# Nanobody substitutions against Ruminococcus sigma-70 region 4

The target is region 4 of sigma-70 from Ruminococcus: MDTGIPDTSRSASCDDKIISALINEFLDTLTQNKCDMFVKRYWYGESIEQIAKEMGFTNSKVKTTLHRTREGLRKFLEKKGVSP

The starting nanobody, numbered sequentially along its chain, is: QVQLQESGGGLVQAGGSLRLSCAASGTLKSVYEKGWYRQAPGKERELVASISRFGTTKYADSVKGRFTISRDNAKNTVYLQMNSLKPEDTAVYYCAVRRLDGVGPTYEPAYWGQGTQVTVSS

All structures and substitution effects here are computed predictions, not measurements.

## Round 1: R53G

Briefly, what does R53G do to predicted binding?

It impairs it. The substitution removes a long, positive side chain from CDR2, but neither version settles reliably on the target, so contacts cannot explain the drop. The starting design remains the parent.

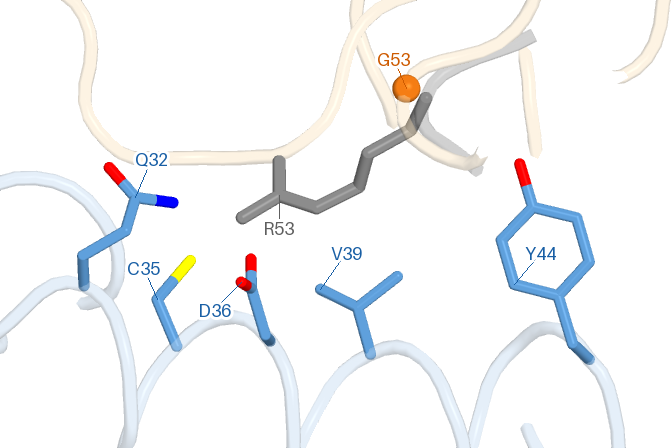
R53G near target Q32, D36 and V39, with the old side chain gray, the new one orange and target residues blue. Each close-up shows one of several predicted models, with close polar atoms joined by dashes; only those that persist from model to model count as bonds in the text.

## Round 2: G102W and P105S

What is the predicted effect of G102W and P105S?

Positive, and a defined binding mode appears. In CDR3, W102 lies against target S20, I23, L27, F38, V39, Y42 and W43. It hydrogen-bonds to N24 and, through its backbone, to S20. S105 makes no lasting contact, so the large indole covering a hydrophobic patch is the likelier cause, though it is not tested alone. Both substitutions carry forward.

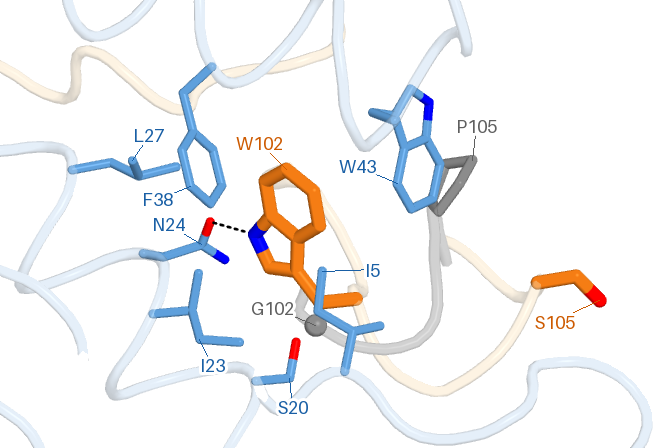
G102W and P105S with target I23, N24, L27, F38 and W43.

## Round 3: S30W, F54Y and L100E

Are S30W, F54Y and L100E likely to hurt the interaction?

Yes, badly, and the predicted placement becomes uncertain. In the parent, S30 of CDR1 rests on target N24 and hydrogen-bonds to D28, F54 of CDR2 meets target K40 and Y44, and L100 of CDR3 covers target V39 and W43. Added bulk at 30 or a charge against that hydrophobic surface could be responsible. None is kept.

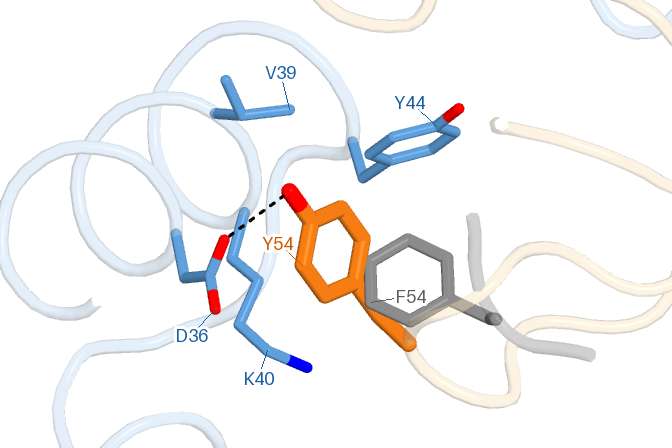
F54Y with target D36, V39, K40 and Y44.

## Round 4: S30R

In short, how does S30R alone change modelled binding?

It impairs it severely, leaving no dependable binding mode. Arginine might seem a good partner for the target's acidic D28, but the serine sits close enough to bond to D28 through both backbone and side chain. There is probably too little room for a long residue. The parent keeps S30.

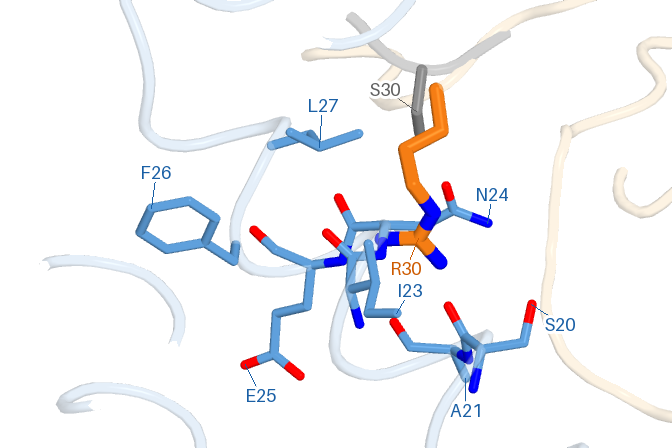
S30R laid onto the parent's pose, near target I23, N24 and L27.

## Round 5: F54L

What effect is F54L expected to have on binding?

Roughly neutral. Leucine keeps the contact with target Y44 and gives up K40, while binder K29 gains a contact with target Q32. A smaller hydrophobic side chain seems adequate here, but F54 stays.

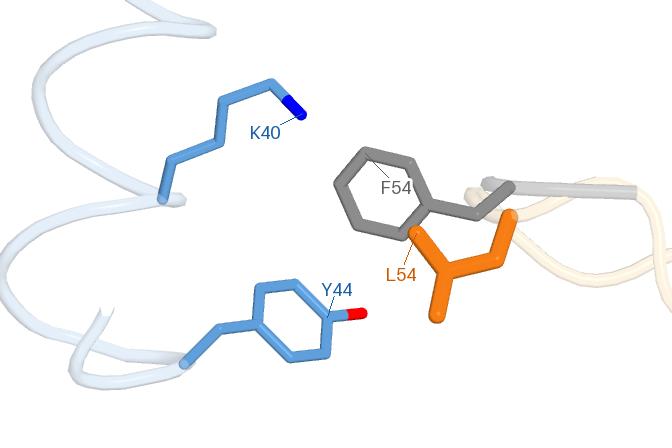
F54L with target K40 and Y44.

## Round 6: S52A and V103G

Could S52A and V103G weaken the interaction?

No, they are predicted to help. Position 52 in CDR2 has no stable contact either way. In CDR3, V103 leans on target D16, whereas G103 only grazes T8 and S9. Binder K29 also loses a hydrogen bond to the target's D28 backbone. These contacts do not explain the gain, though glycine may ease the loop beside W102. Both enter the parent.

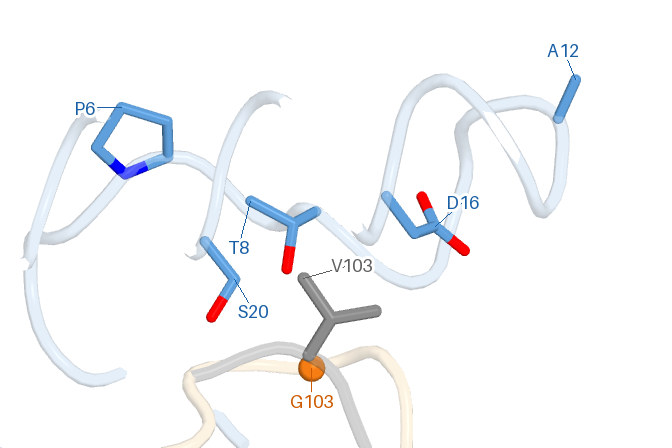
V103G with target T8, D16 and S20.

## Round 7: L100Y

Briefly, what about L100Y and predicted binding?

It improves it. Tyrosine preserves leucine's backbone hydrogen bond to target N24 and its contacts with V39 and W43, then reaches Y44, adding packing and a hydrogen bond. A larger ring with a polar tip appears to suit this aromatic surface. Binder K29 also regains its bond to target D28 and meets T31 and C35, while binder T27 leaves D28. Y100 is adopted.

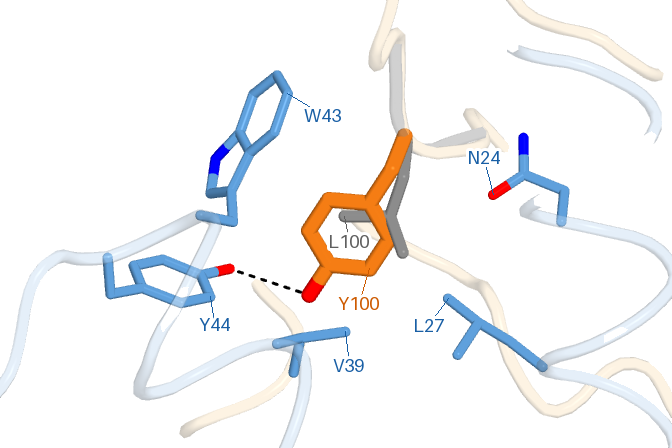
L100Y with target N24, V39, W43 and Y44.

## Round 8: F54L and Y100N

What is the computed effect of F54L with Y100N?

Strongly negative. N100 makes backbone hydrogen bonds to target S20 and N24 but packs only against W43, losing V39 and Y44. L54 retains target K40 and Y44 but drops D36 and V39, so both positions let go of V39. F54L was tolerated in an earlier parent, which makes the short, polar asparagine the main suspect. Both are discarded.

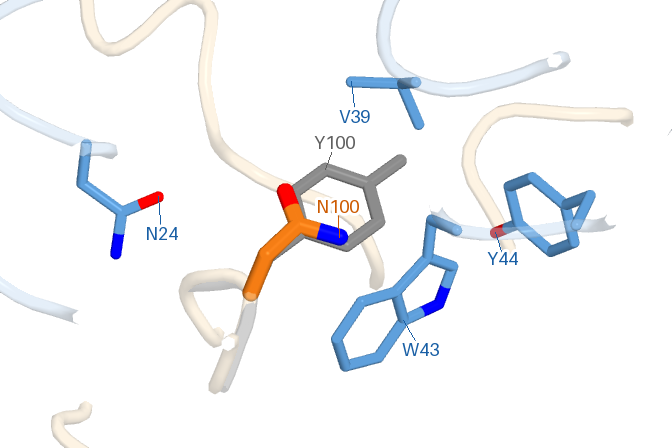
Y100N with target N24, V39, W43 and Y44.

## Round 9: Y100E

Is Y100E by itself likely to harm binding?

Yes, the predicted harm is large. Glutamate holds the backbone bond to target N24 and still touches W43, but loses V39 and Y44. Position 100 apparently needs nonpolar surface, which a carboxylate cannot supply. Y100 stays.

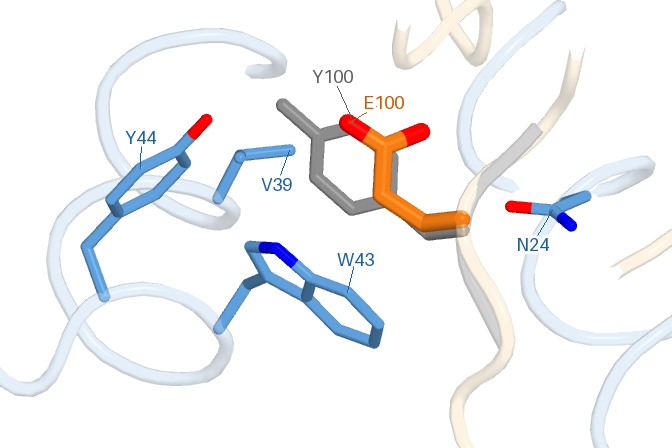
Y100E with target N24, V39, W43 and Y44.

## Round 10: L28F, Y100R and W102H

In brief, what do L28F, Y100R and W102H do to modelled binding?

They impair it greatly, and no reliable placement remains. Binder L28 in CDR1 only brushes target D28, so it has little contact to lose. The likelier damage comes from replacing both CDR3 aromatics around target V39 and W43, one with a charge and one with a smaller, more polar ring. The parent stands.

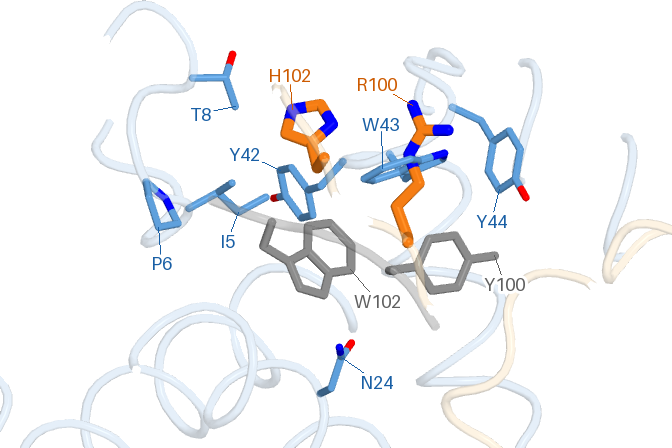
W102H and Y100R laid onto the parent's pose, near target N24, Y42, W43 and Y44.

## Round 11: R53Y and W102S

Which way do R53Y and W102S move predicted binding?

Downward. Y53 trades a salt bridge with target D36 and packing on V39 for hydrogen bonds to Q32, D36 and Y44. S102 bonds to target S20 and touches I19, but abandons the broad patch under the tryptophan, and binder S30 loses target N24. The new polar contacts probably cannot make up for the uncovered hydrophobic surface. Neither is kept.

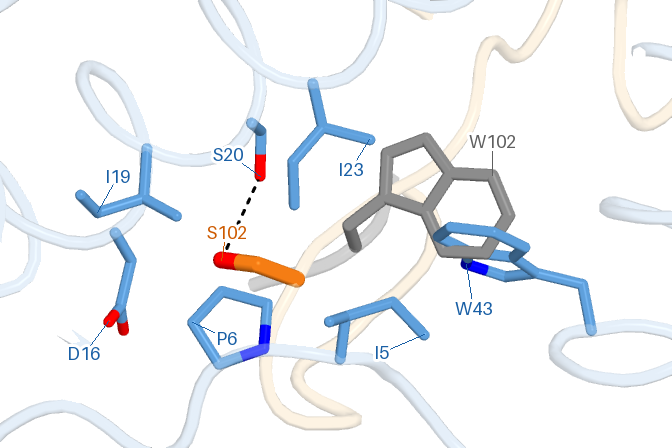
W102S with target I19, S20, I23 and W43.

## Round 12: S30A, R53V and G104I

Should we expect S30A, R53V and G104I to hurt the interaction?

No, they should actually help. In CDR3, G104 has no consistent contact, whereas I104 lies along target D16, K17 and S20. A30 sheds serine's side-chain hydrogen bonds but stays against target N24 and L27, keeping its backbone bond to D28. V53 gives up the salt bridge with target D36 and scarcely reaches Y44.

Elsewhere, binder K29 gains target Q32 and binder D101 rests on target W43, while binder Y100 loses its hydrogen bond to target Y44. The added surface at 104 plausibly outweighs the lost bonds, although no substitution is isolated. All three carry forward.

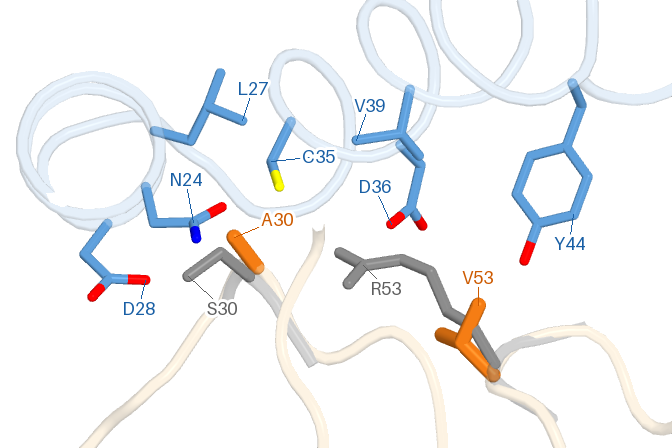
S30A and R53V with target N24, L27, D28, D36 and Y44.

## Round 13: Y32F and Y107S

Briefly, how do Y32F and Y107S affect predicted binding?

They have little effect. In CDR1, F32 meets target W43 and Y44 just as Y32 does, suggesting the hydroxyl is dispensable. Position 107 in CDR3 stays clear of the target, and binder D101 swaps packing on target W43 for a backbone hydrogen bond. The parent is unchanged.

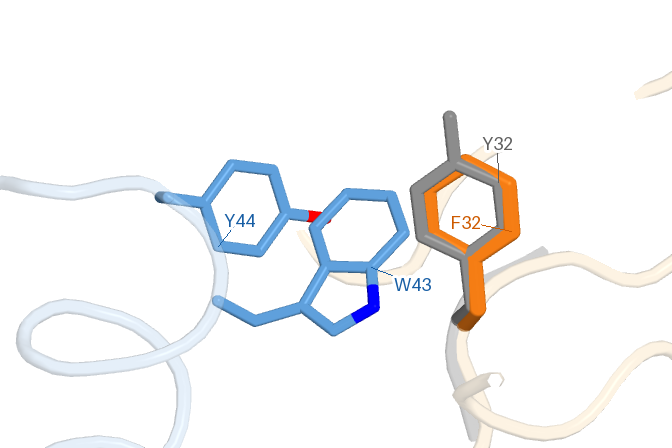
Y32F with target W43 and Y44.

## Round 14: A30H, Y100L and A110D

What is the modelled effect of A30H, Y100L and A110D?

Sharply negative, with no trustworthy binding mode. Leucine at 100 is a step back from tyrosine but supported a defined complex earlier, and A110 in CDR3 has no regular target contact. Suspicion therefore falls on histidine crowding target N24 and L27, as arginine presumably did. All three are dropped.

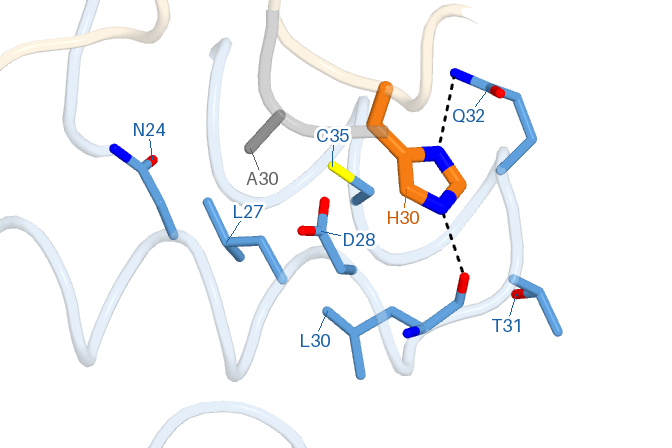
A30H with target N24, L27 and D28.

## Round 15: A30G and R99Y

Are A30G and R99Y likely to damage the interaction?

Yes, the predicted loss is large. G30 only skims target N24, L27 and D28, losing alanine's packing and backbone bond. In CDR3, Y99 still touches target N24 but forfeits arginine's hydrogen bond to that residue's backbone and its salt bridge with D28. Binder K29 also slips off target L30 and T31. Despite a few new contacts nearby, both substitutions seem to loosen the same stretch of helix, and neither is kept.

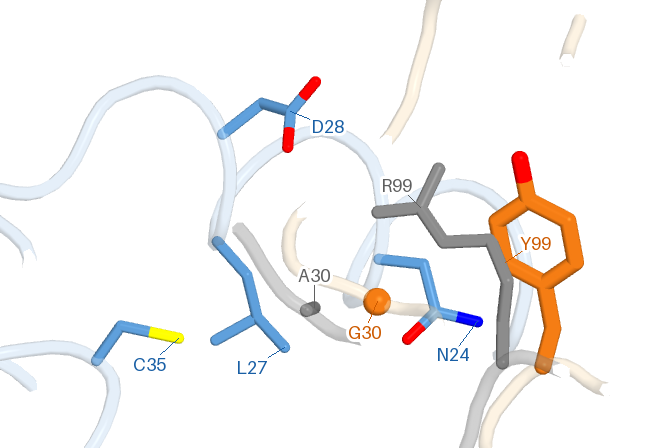
A30G and R99Y with target N24, L27 and D28.

## Round 16: K29R and W102F

In short, what do K29R and W102F mean for predicted binding?

They impair it. In CDR1, R29 keeps lysine's hydrogen bonds but no longer packs against target D28 and L30. F102 still covers target S20, I23, L27 and F38, yet misses V39, Y42 and W43. It also lacks the indole NH and loses the bond to N24. The smaller ring is the likelier cause, and the parent stands.

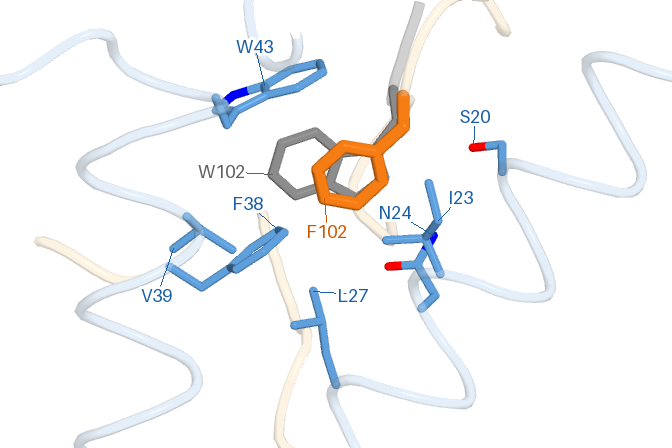
W102F with target I23, N24, L27, F38, V39 and W43.

## What this target wants from a binder

The best design comes from round 12 and combines S30A, S52A, R53V, L100Y, G102W, V103G, G104I and P105S. It has a confidently modelled interface and is predicted to bind far better than the start.

Its sequence is: QVQLQESGGGLVQAGGSLRLSCAASGTLKAVYEKGWYRQAPGKERELVASIAVFGTTKYADSVKGRFTISRDNAKNTVYLQMNSLKPEDTAVYYCAVRRYDWGISTYEPAYWGQGTQVTVSS

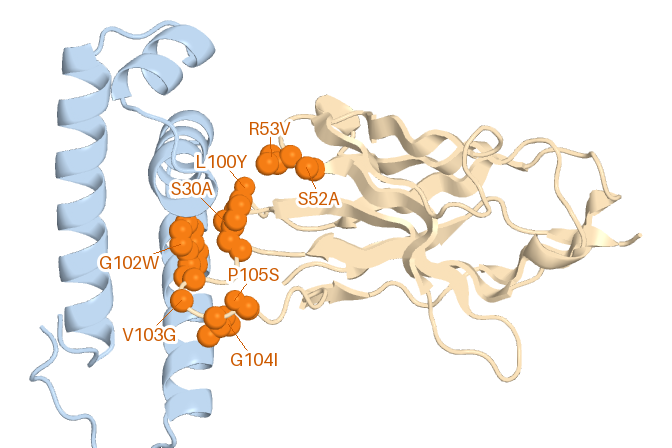
The final complex, with the target pale blue, the binder pale orange and side chains that differ from the start as orange spheres.

The predictions favor large aromatics in CDR3: tryptophan at 102 across the target patch of I23, L27, F38, V39, Y42 and W43, and tyrosine at 100 against target V39, W43 and Y44. Around them, they favor a ring at binder 32 and a hydrophobic residue at 54 to meet target Y44, with isoleucine at 104 extending the contact to target D16 and K17.

At the polar edge, the preferred design has R99 paired with target D28, K29 bonding to the target stretch from D28 to Q32, and a small residue, alanine or serine, at binder 30. The predictions argue against bulk or glycine at 30, charged or short polar residues at 100, and anything smaller than tryptophan at 102, though much of that evidence comes from combined substitutions.